Q: A tryptophan sits on a strand of this target, a phage protein, in a site rich in acidic and aromatic side chains. The binder is an antibody Fv, numbered sequentially along each chain.

Target: MKKNYRTAYNQLKKLGVTVYEDDDGFRISGEDNYPEVWADYYCEFGGTVLDDFGVNHKINDILEKQGLFAEWENTGVLGVAEL

Starting design: VH: QVQLQESGPGLVKPSETLSLTCTVSGGSSDISYKIWGWIRQPPGKGLEWIGSILGGEITYYNPSLKSRVTISVDTSKNQFSLKMNSMTAADTAVYYCARLHKMYSSSGSGGLNLLAAYWGQGTLVTVSS VL: QSALTQPPSVSGAPGQRVAISCTGSSANIGAGNYVHWYQQLPRTAPKLLIYGDDKRASGVPDRFSGSQSGTSASLVITGLQPEDEADYFCQSYDSSLNAQVFGTGTKVTVL

Co-folded model of the target and the binder:
Amino acid sequence: MKKNYRTAYNQLKKLGVTVYEDDDGFRISGEDNYPEVWADYYCEFGGTVLDDFGVNHKINDILEKQGLFAEWENTGVLGVAEL
Amino acid sequence: QVQLQESGPGLVKPSETLSLTCTVSGGSSDISYKIWGWIRQPPGKGLEWIGSILGGEITYYNPSLKSRVTISVDTSKNQFSLKMNSMTAADTAVYYCARLHKMYSSSGSGGLNLLAAYWGQGTLVTVSS
Amino acid sequence: QSALTQPPSVSGAPGQRVAISCTGSSANIGAGNYVHWYQQLPRTAPKLLIYGDDKRASGVPDRFSGSQSGTSASLVITGLQPEDEADYFCQSYDSSLNAQVFGTGTKVTVL
Repeated sequence: MKKNYRTAYNQLKKLGVTVYEDDDGFRISGEDNYPEVWADYYCEFGGTVLDDFGVNHKINDILEKQGLFAEWENTGVLGVAEL
Repeated sequence: QVQLQESGPGLVKPSETLSLTCTVSGGSSDISYKIWGWIRQPPGKGLEWIGSILGGEITYYNPSLKSRVTISVDTSKNQFSLKMNSMTAADTAVYYCARLHKMYSSSGSGGLNLLAAYWGQGTLVTVSS
Repeated sequence: QSALTQPPSVSGAPGQRVAISCTGSSANIGAGNYVHWYQQLPRTAPKLLIYGDDKRASGVPDRFSGSQSGTSASLVITGLQPEDEADYFCQSYDSSLNAQVFGTGTKVTVL
């Protein structure tokens, strides 16, 4: 896993975000939203803590500092990629 | 790598409706979870954002065009579309479809900041009688 | 009137440094909204060059750099190459227009 992905992964894990390491990076659970609402595709919870894309602003901040962004792969899995 | 291709008529009469389609291929091809958009460029001039669609459902239109623009997704065909009513000569432009990403700034005002990561080749639409 | 203003053209010899300004306002760049930059080679679609003020897109040489300060942003090309001859556009979000806004565009000429 590249250095910027490792940094974001470690910071998210420290916050209590459920993250899954894979060969090239990691993914974020879209279904682990208790007690903190982290990523909810349907935007059913979270009020103002989620952006219009169903992602917690804290996740966005961590990813953006590393040149990364979150993007849904399906309703339960939030992917992480760079441009 | 995702690939985008615009299709539709190159000539539209004044007052008629433009209908363009963007076919998405490559990458995952699961367009229902992504952000898609349309951007145009009059010949020899700058770029203008038309609008975007998130998850096949939520639309954000340029307010200057909003009254005559519709963007929609057809997930069964991996396509998204632009419909623009009441075309005039001022609408003559190259039209691009794009895959967009949202980028949130912690210091920003909370506006919807979008970037166009991947662009189609563009299609010229001329509005002429 | 464009919300983001760029010089119409800049030029430099191969190997030189050119800078392209993108002048905005408190409603866009000055509100803390990110600036993105696109390169458009002749007769081609634009492509993403810089995003999030200063992040290079994949495959973009490190001679391209972006920065932001106050209500303005800048794209700098060092070690200018003939293939850098293109149009360059900045882009951000404007809260007063409630729209994504592009800069007026800058033609870079390599002498």

What kind of evidence is there?

A: Structures and outcomes alike are computed from modelled interfaces, not measured. Each step is compared with the reference, the best design so far.

Q: What do heavy-chain K34T and G55A do?

A: The modelled interface deteriorates sharply, leaving no reliable pose. In the starting design, Lys34 of CDR-H1 forms a salt bridge with target Glu71 and a hydrogen bond to the backbone of Trp72, while Gly55 only grazes target Tyr41. Threonine is short and uncharged, a plausible cause, though the two mutations cannot be separated.

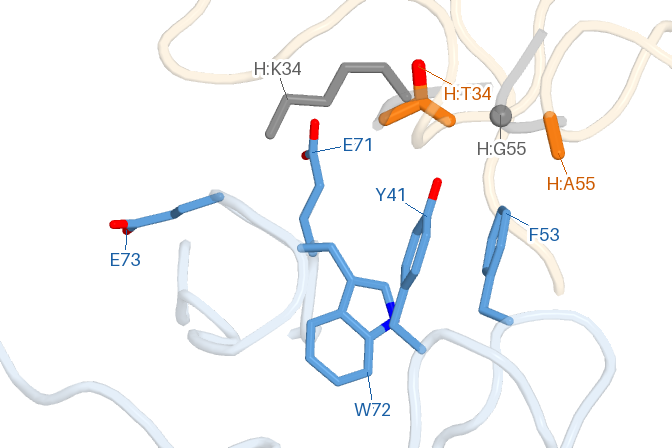
Heavy-chain K34T and G55A near target Tyr41, Glu71 and Trp72, with old side chains gray, new ones orange and target residues blue. In every panel, a dashed line is a polar contact in that particular model; some don't hold up in repeat predictions, and the text doesn't count them.

Q: And heavy-chain L100D with K102T, in CDR-H3?

A: That pair is far less likely to bind, by the model, and finds no dependable pose. Leu100 has no steady contact, but Lys102 forms a salt bridge with target Asp51. Removing a positive charge and adding a negative one probably suits this acidic surface poorly.

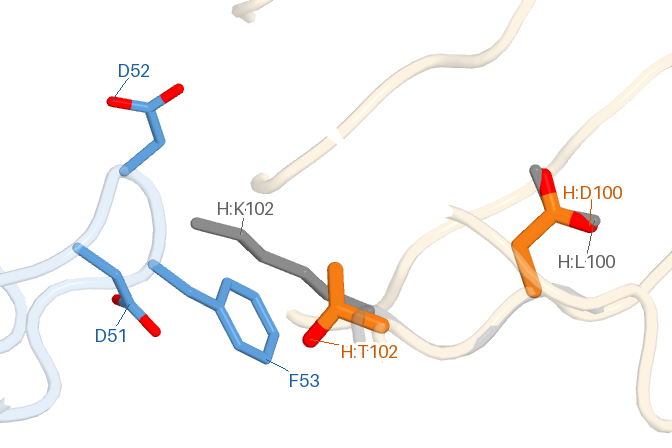
Heavy-chain L100D and K102T, overlaid on the reference pose, near target Asp51, Asp52 and Phe53.

Q: What about heavy-chain Y33W and L54W?

A: The modelled interface improves. Trp33 in CDR-H1 keeps the tyrosine's packing against target Tyr41, Trp72, Glu73, Asn74 and Thr75. In CDR-H2, Trp54 reaches target Tyr41 as well as Phe53, which the leucine already touches. Broad rings may cover this aromatic patch better, although heavy-chain Lys34 loses its hydrogen bond and Lys102 its packing on target Asp51. Both tryptophans enter the reference, sharing the credit.

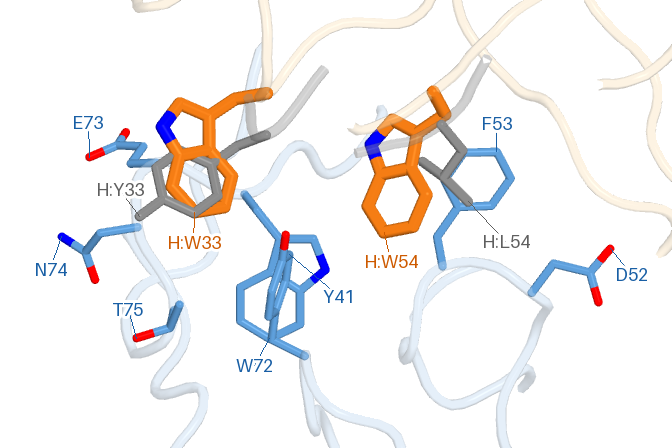
Heavy-chain Y33W and L54W with target Tyr41, Phe53 and Trp72 through Thr75.

Q: How do heavy-chain R99H and H101M fare?

A: They rank much worse, with no trustworthy pose. Both reference residues engage target Glu71 from CDR-H3, Arg99 through a salt bridge and His101 through a hydrogen bond, and His101 also rests on target Phe69 and Leu83. A mostly neutral histidine and a methionine would likely leave that carboxylate short of partners.

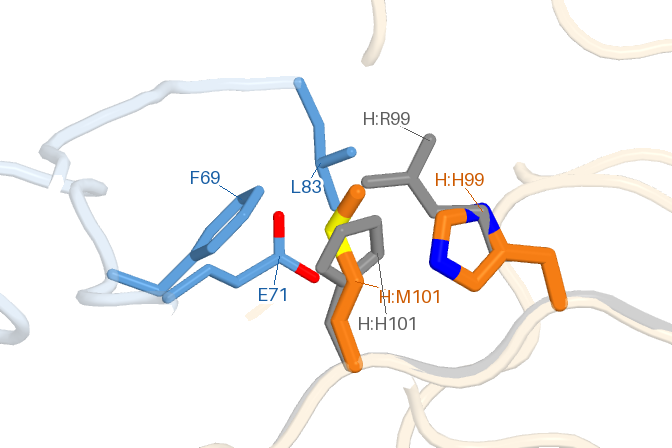
Heavy-chain R99H and H101M, overlaid on the reference pose, beside target Phe69, Glu71 and Leu83.

Q: What happens with light-chain K55Q?

A: It is expected to hurt badly, and the model cannot place the antibody with confidence. Lys55 in CDR-L2 only packs against target Gly67, which hardly explains so large an effect. Its charge may matter near an acidic target, even without a salt bridge.

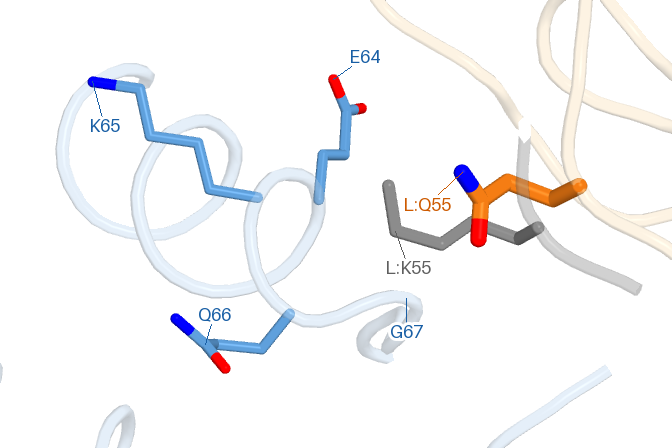
Light-chain K55Q beside target Glu64 through Gly67.

Q: And heavy-chain H101I?

A: The modelled interaction gets weaker. Isoleucine keeps the packing on target Phe69 and Leu83 but cannot hydrogen-bond to Glu71. Other contacts shift too: heavy-chain Lys102 loses a hydrogen bond to target Asn60, and heavy-chain Met103 and Tyr104 let go of target Glu64. Gains by heavy-chain Trp54 and Tyr104 do not compensate, suggesting that position 101 needs polarity as well as bulk.

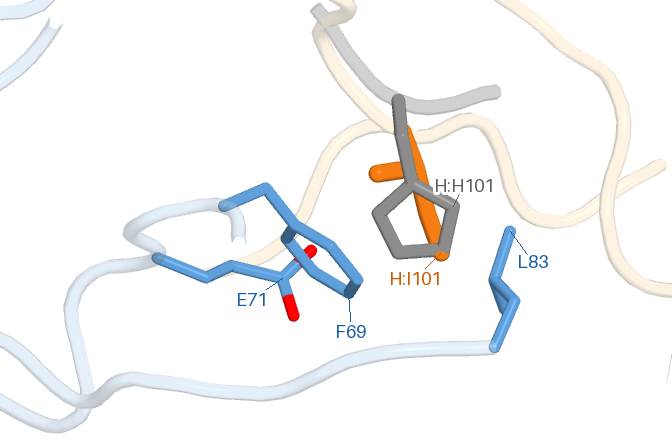
Heavy-chain H101I among target Phe69, Glu71 and Leu83.

Q: What of heavy-chain M103L and Y104P?

A: Predicted binding falls steeply, and no convincing pose remains. In the reference, Met103 lies against target Glu64, while Tyr104 packs on target Asp51 and His57 and hydrogen-bonds to Glu64 through its backbone. Proline lacks both the aromatic ring and a backbone NH, so it may disrupt this part of CDR-H3. The leucine's share is unknown.

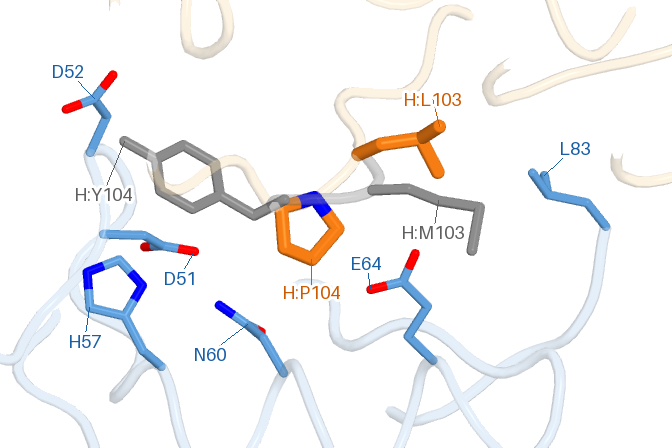
Heavy-chain M103L and Y104P near target Asp51, His57, Asn60 and Glu64.

Q: Suppose heavy-chain A117S comes with light-chain Y51G?

A: The design ranks far worse, its placement uncertain. Both original residues touch target Leu83, and Tyr51, a framework residue, also packs on target Gly67 and hydrogen-bonds to its backbone. Glycine removes that whole side chain and serine adds polarity beside a leucine, so either could contribute.

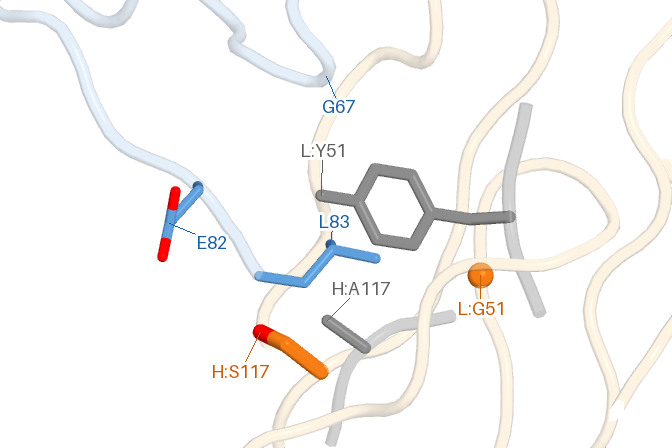
Heavy-chain A117S and light-chain Y51G around target Gly67 and Leu83.

Q: How about heavy-chain Y60R and L112F?

A: The modelled interface deteriorates greatly and has no settled pose. In the reference, Tyr60 of CDR-H2 hydrogen-bonds to target Asp52, and Leu112 of CDR-H3 packs on target Phe53. Arginine near aspartate and phenylalanine near phenylalanine sound compatible, but either may have the wrong shape for the space.

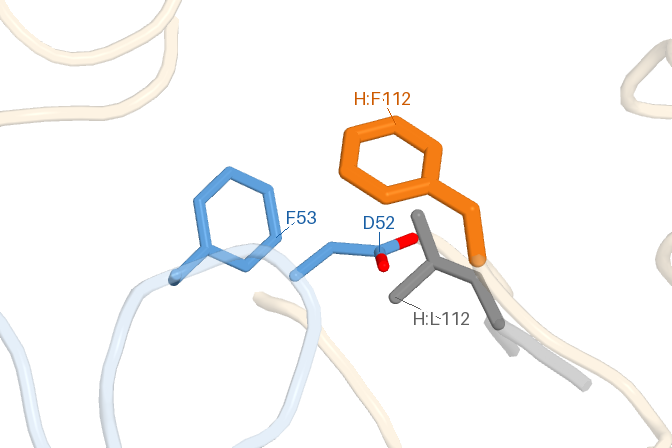
Heavy-chain L112F beside target Asp52 and Phe53.

Q: What does heavy-chain A117V do?

A: It makes binding much less likely, by the model, which offers no firm pose. Ala117, at the base of CDR-H3, packs on target Leu83. Valine is also hydrophobic, so crowding from its branched side chain is the likelier problem.

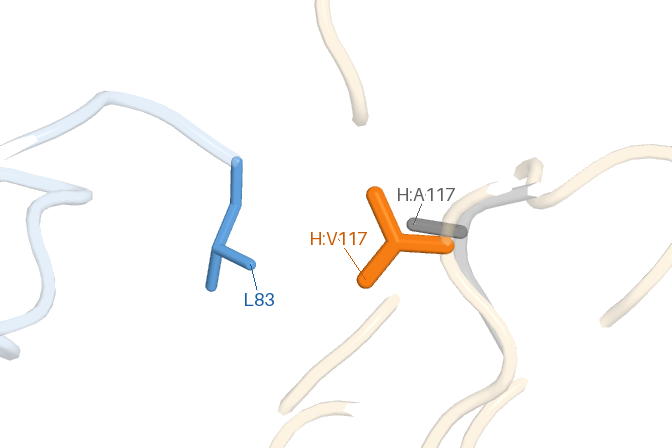
Heavy-chain A117V next to target Leu83.

Q: And heavy-chain S106R?

A: The modelled interaction gets much stronger. Ser106 in CDR-H3 only brushes target Asp61, whereas Arg106 makes a backbone hydrogen bond to target Lys65. Heavy-chain Tyr104 trades target His57 for packing on Asn60 and a hydrogen bond to Asp51. Heavy-chain Trp54 gains target Trp72, while heavy-chain Leu115 leaves target Leu83. The arginine forms no salt bridge, so the benefit may come from a reseated loop or general attraction to the acidic surface. This becomes the reference.

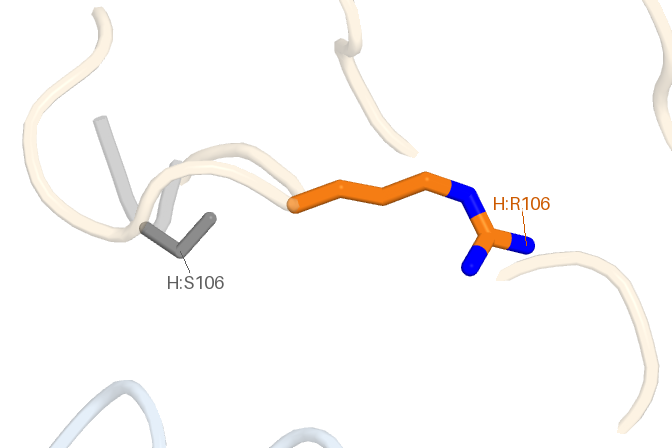
Heavy-chain S106R, with the earlier binder laid onto the new pose and no target residue close enough to draw.

Q: What follows from light-chain Y34L and Y51A?

A: They are expected to hurt severely, and the pose becomes unreliable. Tyr34 in CDR-L1 rests on target Glu64, and Tyr51 by now spans target Gly67, Phe69 and Leu83 while keeping its hydrogen bond. The smaller aliphatic replacements probably leave gaps, and neither has a hydroxyl.

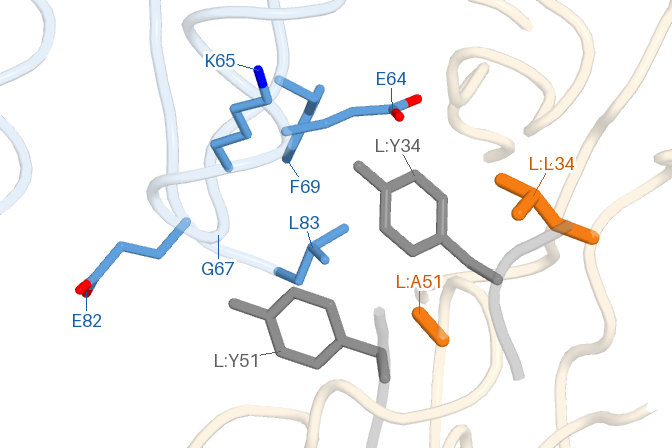
Light-chain Y34L and Y51A near target Glu64, Gly67, Phe69 and Leu83.

Q: How does heavy-chain W54I compare?

A: It ranks far below the reference, without a credible pose. Trp54 bridges target Tyr41, Phe53 and Trp72, a spread isoleucine is unlikely to cover. The starting design holds a pose with leucine here, so isoleucine's branching near the backbone may matter along with size.

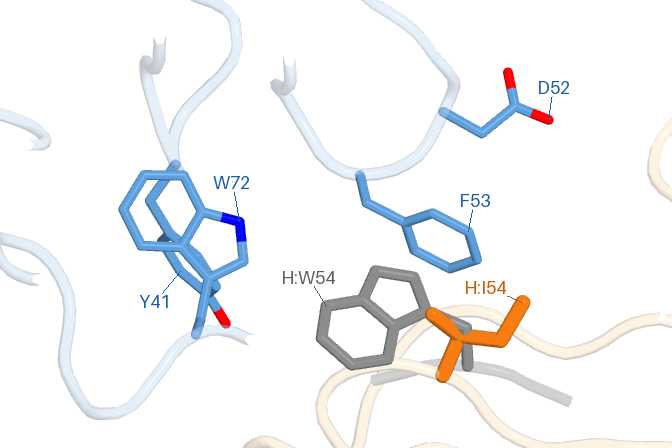
Heavy-chain W54I facing target Tyr41, Phe53 and Trp72.

Q: What about heavy-chain K34Y with light-chain Y51F?

A: The modelled interface suffers heavily, and no clear placement emerges. Lys34 lies against target Glu71, where tyrosine would offer no positive charge. Phenylalanine keeps the ring of Tyr51 but lacks the hydroxyl for bonding to the target's Gly67 backbone. Either loss could be responsible.

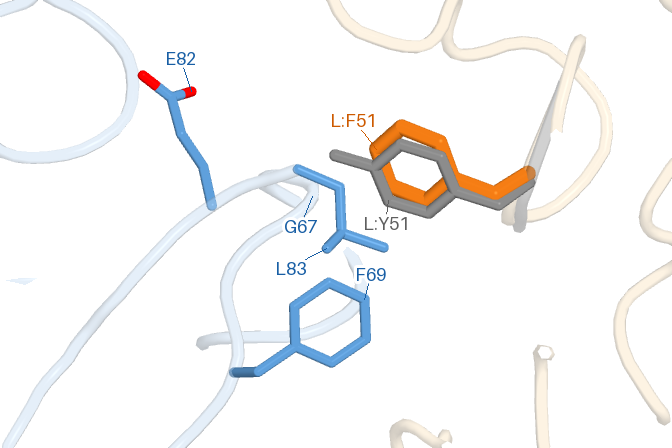
Light-chain Y51F, overlaid on the reference pose, near target Gly67, Phe69 and Leu83.

Q: And light-chain A57S and S58P, in CDR-L2?

A: Together they are more likely to bind, by the model. Position 57 scarcely touches target Leu83 before or after. Pro58 packs on that leucine, replacing the serine's backbone-to-backbone hydrogen bond, while heavy-chain Ala117 loses its contact there. A rigid, nonpolar ring may suit the target's terminal residue, though proline is not tested alone. Both mutations are carried forward.

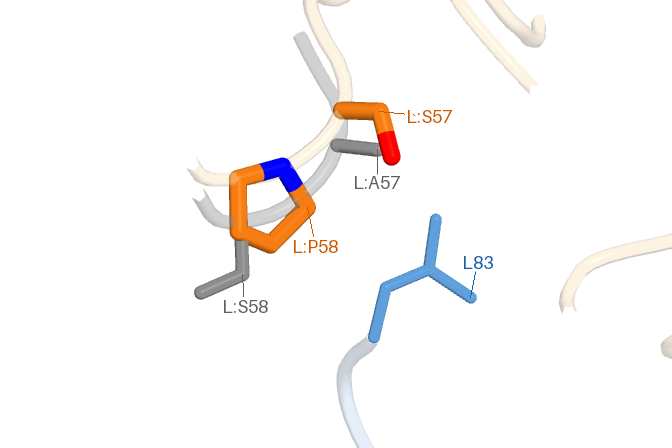
Light-chain A57S and S58P beside target Leu83.

Q: What do heavy-chain K102A and R106S do?

A: The modelled interaction weakens. Ala102 still touches target Phe53 but lacks the lysine's salt bridge to Asp51 and hydrogen bond to Asn60. Ser106 packs on target Asp61 instead of bonding to Lys65. Heavy-chain Tyr60 and Tyr104 also lose their hydrogen bonds to target Asp52 and Asp51. Since the pair undoes an earlier gain, the lysine's own contribution is unclear.

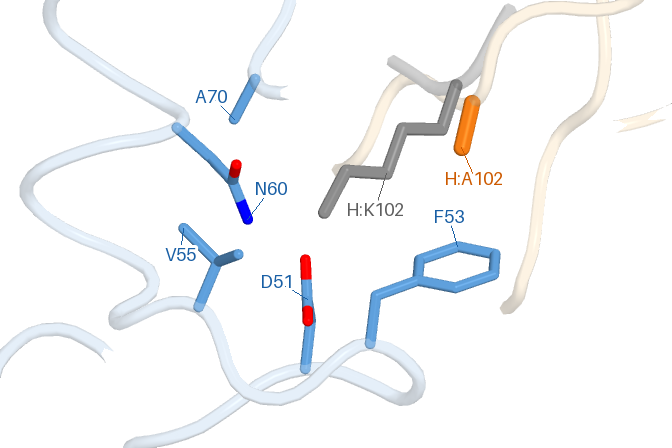
Heavy-chain K102A near target Asp51, Phe53 and Asn60.

Q: How do heavy-chain W33E and S105L turn out?

A: They rank much worse and yield no secure pose. Trp33 covers target Tyr41, Trp72, Glu73 and Asn74, whereas Ser105 only skims target Asp61 and Glu64. Glutamate would give up the ring and bring negative charge near Glu73, a reasonable suspect, but the leucine may contribute.

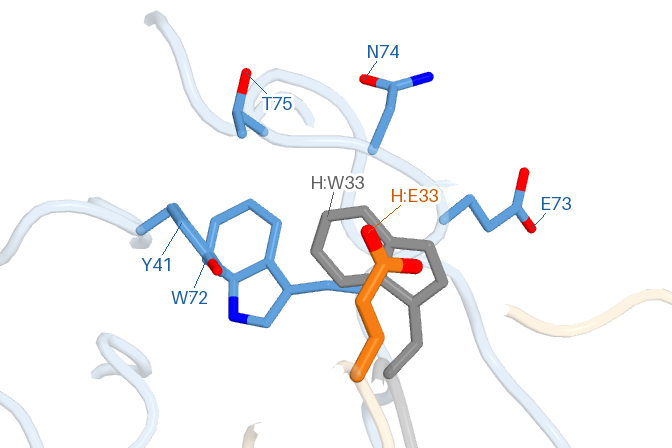
Heavy-chain W33E, overlaid on the reference pose, with target Tyr41 and Trp72 through Thr75.

Q: And heavy-chain S105H?

A: It is expected to hurt. His105 makes no steady contact where serine lightly touches target Asp61 and Glu64. Heavy-chain Arg106 loses its hydrogen bond to target Lys65, and heavy-chain His101 its packing on target Leu83, suggesting that the larger residue disturbs CDR-H3.

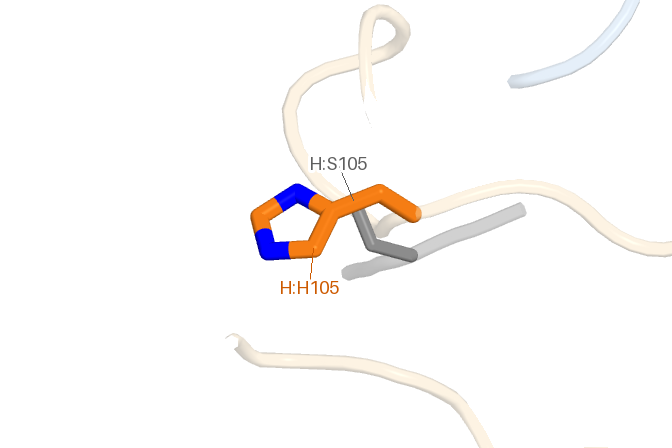
Heavy-chain S105H, with no target residue near enough to draw.

Q: Which design comes out best?

A: The one carrying heavy-chain Y33W, L54W and S106R with light-chain A57S and S58P. It ranks far better than the start, and its predicted interface is confident.

Final design: VH: QVQLQESGPGLVKPSETLSLTCTVSGGSSDISWKIWGWIRQPPGKGLEWIGSIWGGEITYYNPSLKSRVTISVDTSKNQFSLKMNSMTAADTAVYYCARLHKMYSRSGSGGLNLLAAYWGQGTLVTVSS VL: QSALTQPPSVSGAPGQRVAISCTGSSANIGAGNYVHWYQQLPRTAPKLLIYGDDKRSPGVPDRFSGSQSGTSASLVITGLQPEDEADYFCQSYDSSLNAQVFGTGTKVTVL

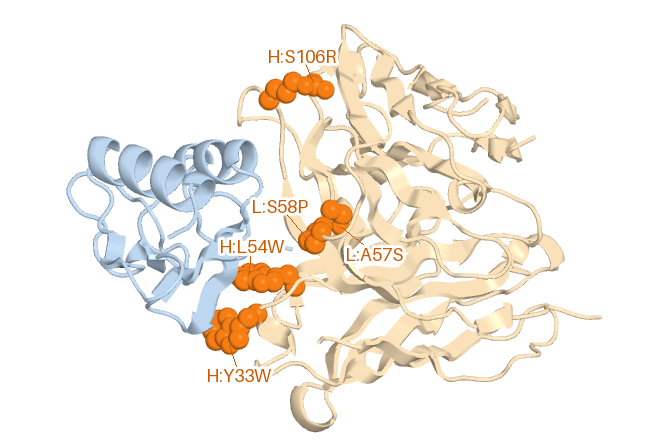
The whole final complex, with the target pale blue, the binder pale orange and side chains that differ from the start as orange spheres.

Q: What does this target want from a binder?

A: The predictions favor large aromatics at heavy-chain 33 and 54, over target Tyr41, Phe53 and Trp72. They favor keeping positive partners for the acids: heavy-chain Lys34 and Arg99 at target Glu71, and heavy-chain Lys102 at target Asp51, though none is changed alone. In CDR-H3 they prefer polar His101, small Ser105 and Ala117, and Arg106, with Met103 and Tyr104 against target Glu64.

On the light chain, they favor Tyr51 and Lys55 beside target Gly67, and Pro58, paired with Ser57, at target Leu83. They argue against removing positive charge, adding acids, stripping interface tyrosines of their rings or hydroxyls, and enlarging the small CDR-H3 residues at 105 and 117.